Nanobody design against an Escherichia coli YhcH/YjgK/YiaL family protein

Target sequence: MFTSKLNEINKFKFIDRDLLAIIDFSRKLIINCQDTGKYDINEDAFIIIADDYTDAPDKKKWEVHEQYIDIQILLSGREYIGFTNSSMVVEENYLNEKDIAFGSIQSNENILLLEPGELAIFYPGEPHRPLCSKGKRELVKKAIVKVHKRVLDK

Starting nanobody, numbered sequentially along the chain: QVQLVESGGGLVQAGDSLRVSCAGSGFTINLNAMGWFRQAPGKEREFVASISYDGSTNYADSVRGRFTISRDNAESMMYLQMNSLKPEDTAVYYCAASRRLNIPRLRRSDVAYWGQGTQVTVSS

Predicted starting complex, target first:
Amino acid sequence: MFTSKLNEINKFKFIDRDLLAIIDFSRKLIINCQDTGKYDINEDAFIIIADDYTDAPDKKKWEVHEQYIDIQILLSGREYIGFTNSSMVVEENYLNEKDIAFGSIQSNENILLLEPGELAIFYPGEPHRPLCSKGKRELVKKAIVKVHKRVLDK
Amino acid sequence: QVQLVESGGGLVQAGDSLRVSCAGSGFTINLNAMGWFRQAPGKEREFVASISYDGSTNYADSVRGRFTISRDNAESMMYLQMNSLKPEDTAVYYCAASRRLNIPRLRRSDVAYWGQGTQVTVSS
């Protein structure tokens, strides 16, 4: 897992250059358009812009992906995202159809607060629980950039 | 589905200029690394020019200073402007795109998508 401000991520030279280019392209797209929808970028990447509500963590599912890198960008509101170094116990498996599985974790979880203009990167195999609140439910607008892991194959 | 379609080839005389074009669909034209390759009869397909997401360009030594690669995202087009053409420039010109976004020099092994080619013939 990696987290940064969207407008400061390019200074991290250890991040894959093609991944950084996709993030920079997505930033420019978001500046020009924040309408909800799915926007195809190329064969390896797409962006989803969505409105959604946060809720108590116990009402949100842990999820994991196997094929796509998951880049969570907060555009408005306030979002907590659970993350862990532990493995997820898979309870609902849609990996073949949708590149997603849902489940639970059995050990310590961590929590990340995203503010508008911040992002988190979750790589394949990294469990996360998005759309959490601490306190009241909040409306958030977010962009989710999906990047196929083959972009990292050099 | 990515598709690349070249156009603008033809017969010209030595010293003339010609612009070949590549229409790209199925991806954003300015995002992926792209380039031009060419193949003369009986020879291997060779690199001509490339352009990357960061705007960096590279040229084969045989065309440097004469050819210019560019892209236009609004029209979904890539171009190769060929000036001071020589009979040695006679070839089928292929549009190429990589899955990679930033490559200093596009190699054949980096190419994921090829166009069908457009013939350029330079008479003496």

All structures and binding outcomes here come from computational prediction, not measurement.

Step 1. The binder edit L101Y, in CDR3, sends computed binding down from the starting design, which remains the current lead. Tyrosine replaces an aliphatic side chain with a larger, hydroxyl-bearing ring. Neither design can be placed reliably on the target, so contacts cannot explain the drop.

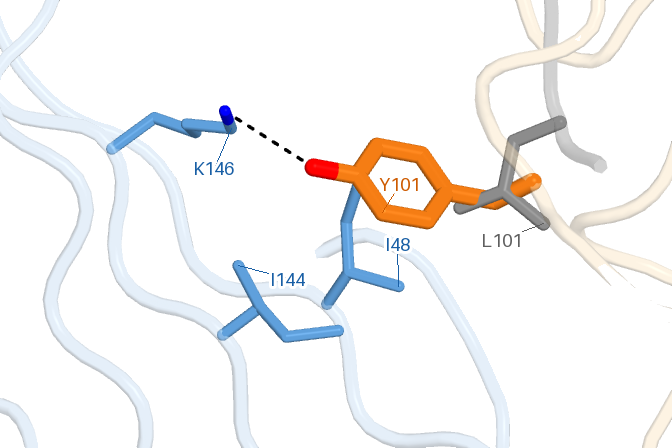
L101Y near target I48, I144 and K146, with the old binder laid onto the new pose, the old side chain gray, the new one orange and target residues blue. Each close-up shows one of several predicted models, with close polar atoms joined by dashes; the text counts only contacts that most of the models share.

Step 2. With G26E and F27L in CDR1 and Y53F in CDR2, computed binding goes down. These edits add a negative charge, remove an aromatic ring and delete a hydroxyl, respectively. The pose stays uncertain, and their effects cannot be separated.

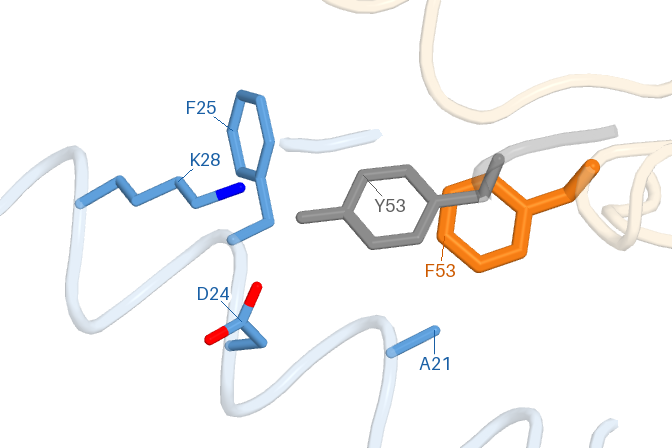
Y53F with target A21, D24, F25 and K28.

Step 3. G26S, Y53Q and R100L together lower computed binding. CDR1 gives up a flexible glycine, CDR2 a ring and CDR3 a positive charge, but no dependable interface shows which loss matters.

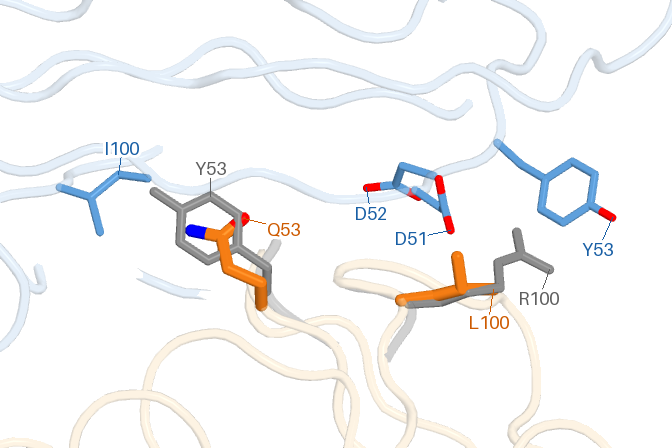
Y53Q and R100L with the target's D51, D52, Y53 and I100, the old binder laid onto the new pose.

Step 4. Computed binding goes down with L101R. A long, positively charged side chain replaces the binder's hydrophobic leucine, and the placement remains unresolved.

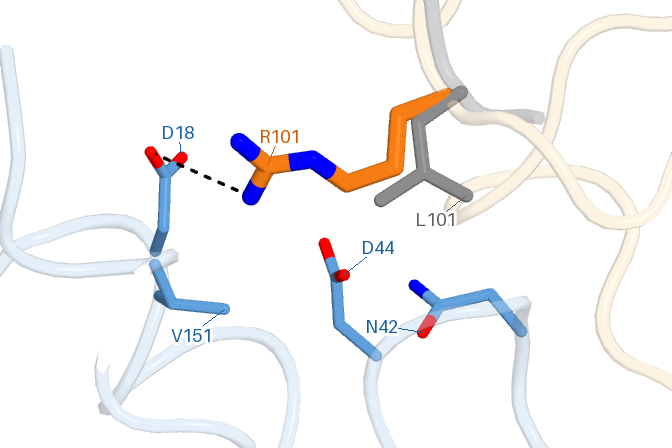
L101R with target D18, N42, D44 and V151, the old binder laid onto the new pose.

Step 5. L101F also takes computed binding down. Phenylalanine is nonpolar like leucine, so hydrophobicity alone seems insufficient at this position, although there are no trustworthy contacts to confirm it.

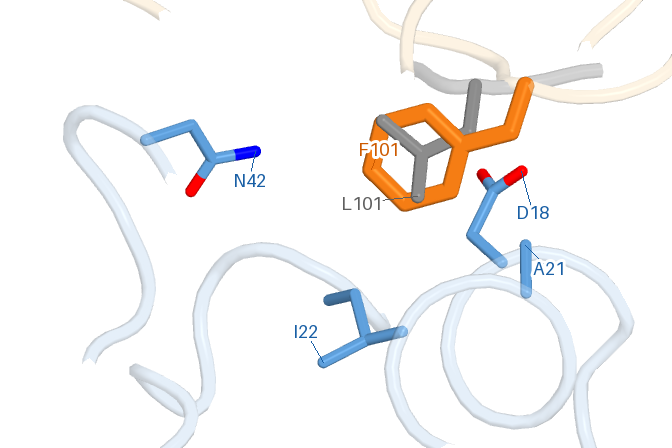
L101F with target D18, A21, I22 and N42.

Step 6. Pairing Y53F with Y113W, at the end of CDR3, reduces computed binding. Both binder positions stay aromatic while losing a hydroxyl, and the complex is still too uncertain to interpret.

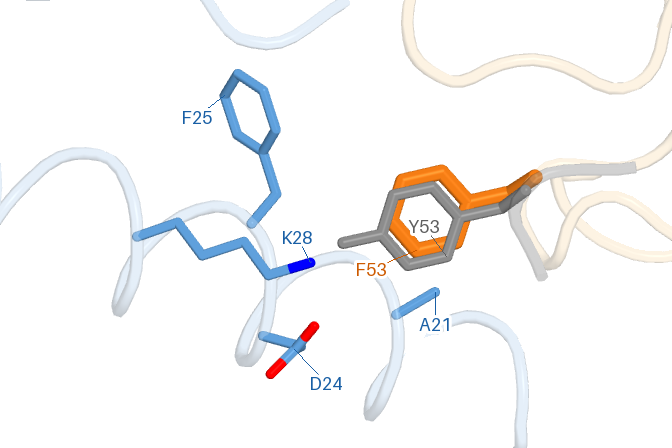
Y53F beside target A21, D24, F25 and K28.

Step 7. Under Y53F, L101A and Y113G, computed binding goes down. The edits strip a hydroxyl from CDR2 and considerable bulk from CDR3, again without yielding a credible pose.

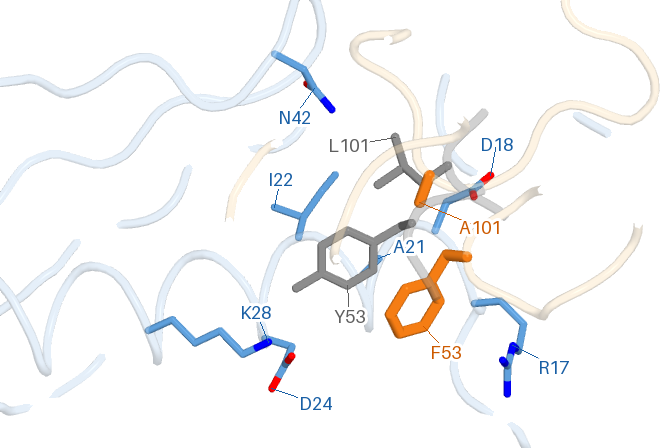
Y53F and L101A with target R17, D18, A21, I22, D24, K28 and N42.

Step 8. L101E brings computed binding down, with the pose still unsettled. Leucine has now outperformed both aromatic replacements and both charges, which suggests that binder position 101 prefers a moderate aliphatic side chain. The starting design remains the current lead.

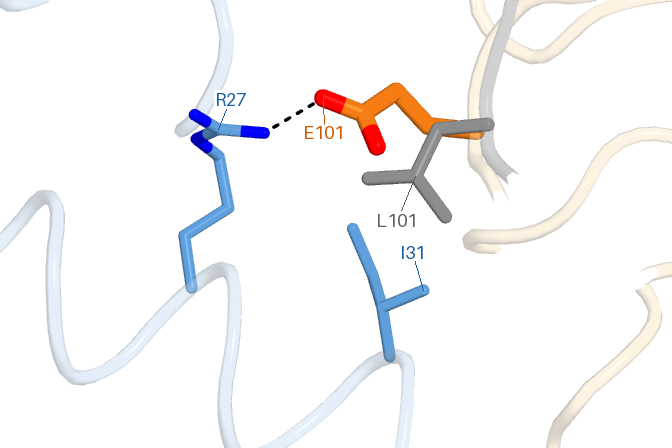
L101E with the target's R27 and I31, the old binder laid onto the new pose.

Step 9. With T28S in CDR1 and N102L in CDR3, computed binding goes up sharply, and this design becomes the current lead. Where the start had no reliable placement, a defined interface appears. Binder S28 lies against target F25 and hydrogen bonds to the backbone of strand residue I41, including a backbone-to-backbone bond. Binder L102 rests on the helical target residues R17 and A21, while its backbone hydrogen bonds to D18. Leucine plausibly suits the methyl group of A21 and the aliphatic stem of R17 better than a polar asparagine does, but neither edit is tested alone.

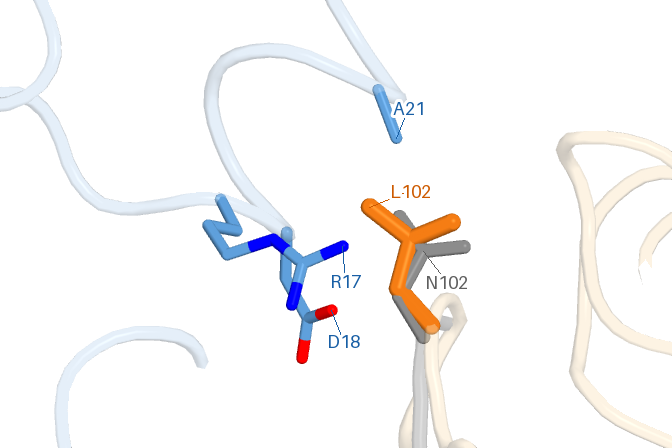
N102L with target R17, D18 and A21.

Step 10. L31W in CDR1, combined with L102Y, drives computed binding far down. In the current lead, binder L31 contacts target F25 and binder L102 covers R17 and A21. With rings in both places, the pose is no longer dependable. Crowding is a reasonable inference, though this step cannot assign it to either edit.

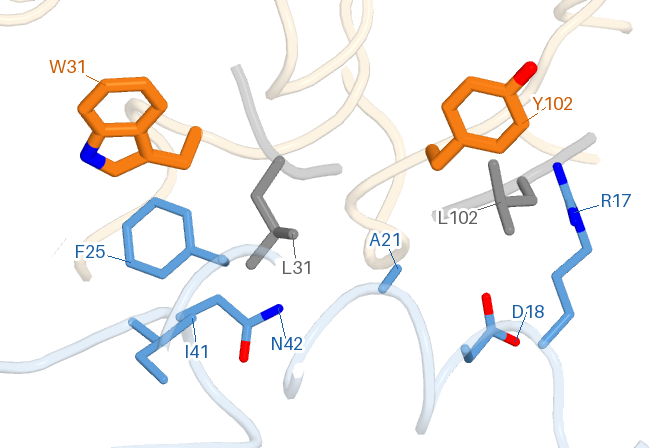
L31W and L102Y with target R17, D18, A21, F25, I41 and N42.

Step 11. Computed binding goes down steeply with P104V. Binder P104 makes no consistent contact with the target, yet valine leaves the whole placement uncertain, so direct contacts do not explain the result. Proline restricts the backbone and may hold CDR3 in the shape that presents L102 to the target helix.

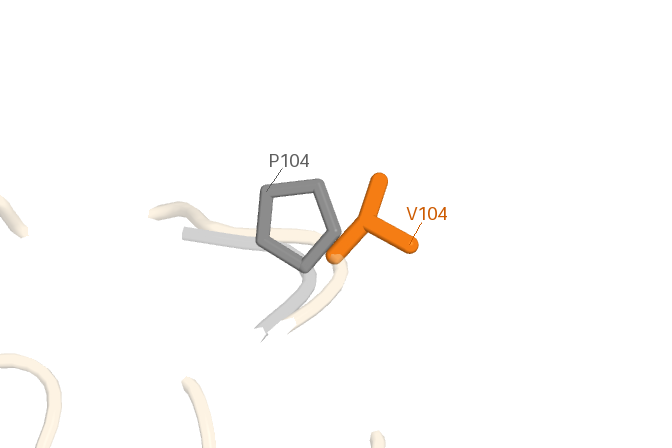
P104V, with no target residue close enough to be drawn.

Step 12. N30G in CDR1, N58K in CDR2 and Y113H raise computed binding, and all are carried into the current lead. Binder N30 only grazes target F25, and glycine gives up that contact. Binder position 58 has no lasting contact before or after. H113 retains the hydrogen bond that Y113 makes to target loop residue E43 and also lies against it. An imidazole is a sensible partner for a carboxylate, but the gain belongs to the edits as a group.

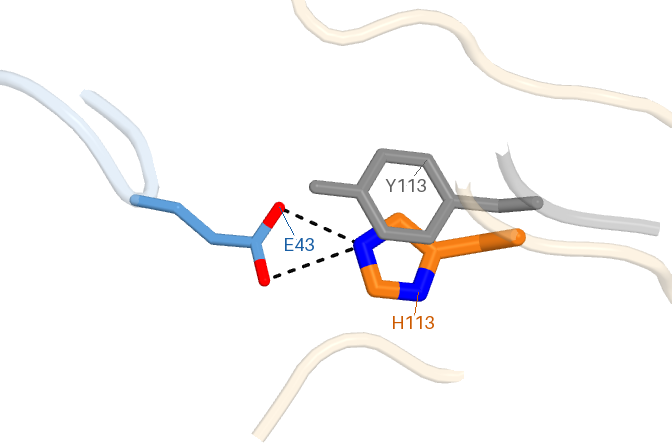
Y113H with target E43.

Step 13. L31W on its own sends computed binding far down. Binder L31 now nestles against target F25, I41 and N42, where helix meets strand, and tryptophan costs the design its defined pose. The indole is probably too bulky for this space. This edit could therefore account for the drop in step 10, leaving the effect of L102Y unknown.

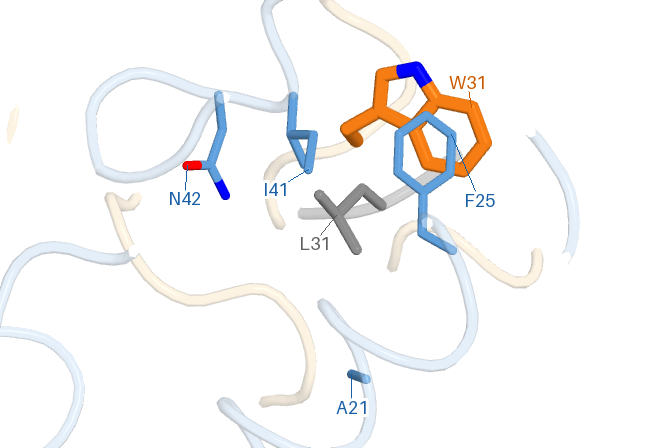
L31W with target A21, F25, I41 and N42.

Step 14. Computed binding goes up with L31I, which joins the current lead. Binder I31 keeps the hydrophobic contacts with target F25 and I41 but no longer reaches N42, and binder S28 loses a hydrogen bond to the I41 backbone. These losses do not explain a gain. Isoleucine has the same volume as leucine but branches nearer the backbone, so it may simply fit the nonpolar patch better.

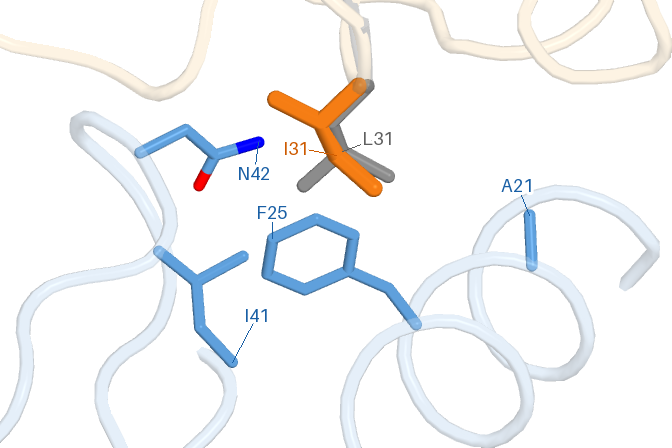
L31I with target A21, F25, I41 and N42.

Step 15. I31T, N32L and Y53H cause a large fall in computed binding, and the pose becomes unreliable. Each alters a contact in the current lead. Threonine puts a hydroxyl where binder I31 meets target F25 and I41. Leucine lacks the amide of binder N32, which touches and hydrogen bonds to target N42. Histidine is shorter than binder Y53, which spans target A21, D24 and F25 and hydrogen bonds to D24 and the F25 backbone. Any of these changes could contribute.

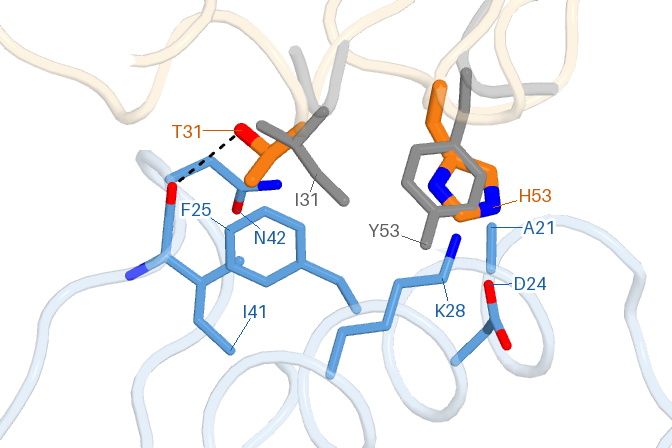
Y53H and I31T with target A21, D24, F25, K28, I41 and N42.

Step 16. With S28E, R99Y and L102M, computed binding goes down heavily, and the edits are discarded. Binder R99, in CDR3, forms salt bridges with target E43 and D44, despite lying near the like-charged R150, whereas tyrosine merely brushes E43. Binder M102 keeps the R17 contact and the backbone bond to D18 but loses A21. Binder position 28 stays marginal, skimming target D40 and I41 as serine and only I41 as glutamate. Elsewhere, binder F27 loses contact with target N42, and H113 no longer lies against E43. The missing salt bridges are a likely cause, though not an isolated one.

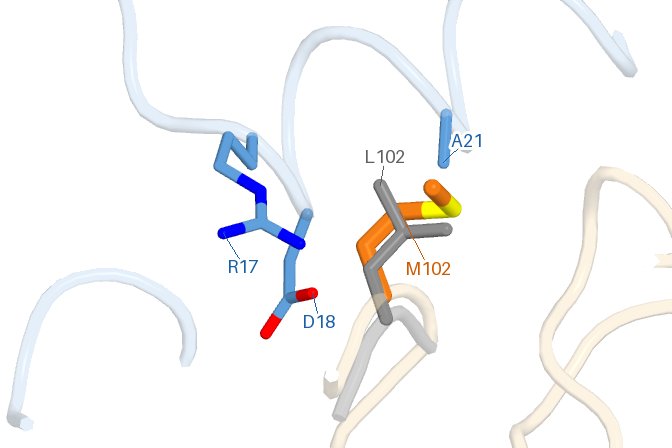
L102M with target R17, D18 and A21.

The best design is the lead from step 14, carrying T28S, N30G, L31I, N58K, N102L and Y113H. Its computed binding is far above that of the start, and its interface is predicted with confidence.

Final sequence: QVQLVESGGGLVQAGDSLRVSCAGSGFSIGINAMGWFRQAPGKEREFVASISYDGSTKYADSVRGRFTISRDNAESMMYLQMNSLKPEDTAVYYCAASRRLLIPRLRRSDVAHWGQGTQVTVSS

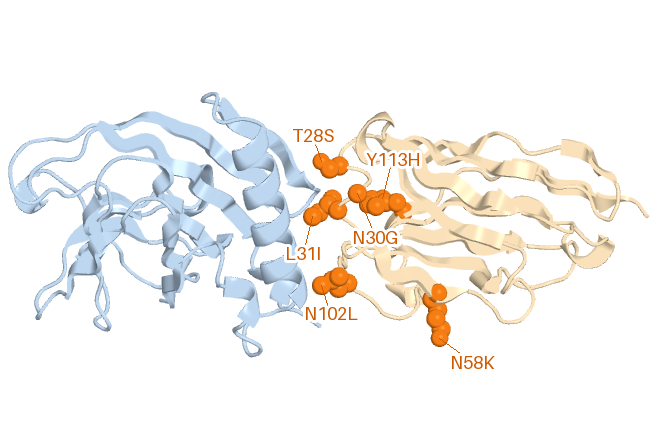
The whole final complex, with the target pale blue, the binder pale orange and side chains that differ from the start as orange spheres.

The predictions favor a binder that covers the target's helical face from R17 to F25 and the neighboring stretch from I41 to D44. Moderate aliphatic side chains suit the nonpolar surface: I31 against target F25 and I41, L101 against D18, A21 and I22, and L102 against R17 and A21, with both leucine backbones hydrogen bonding to D18. Binder Y53 supplies a ring for the helix and hydrogen bonds to D24 and the F25 backbone.

Around this core, the models favor polar partners for the target's acids and amide. Binder R99 pairs with E43 and D44, and R100 with D18, although they sit near target R150 and K154, respectively. Binder N32 hydrogen bonds to N42, with F27 alongside, and H113 to E43, which framework V2 also touches. The clearest predicted penalties come from tryptophan at binder position 31 and valine in place of P104. Aromatic or charged residues at 101 also look unfavorable, though they are tried only before a reliable pose exists. Replacing N32, Y53 or R99 appears risky, on evidence from combined edits alone.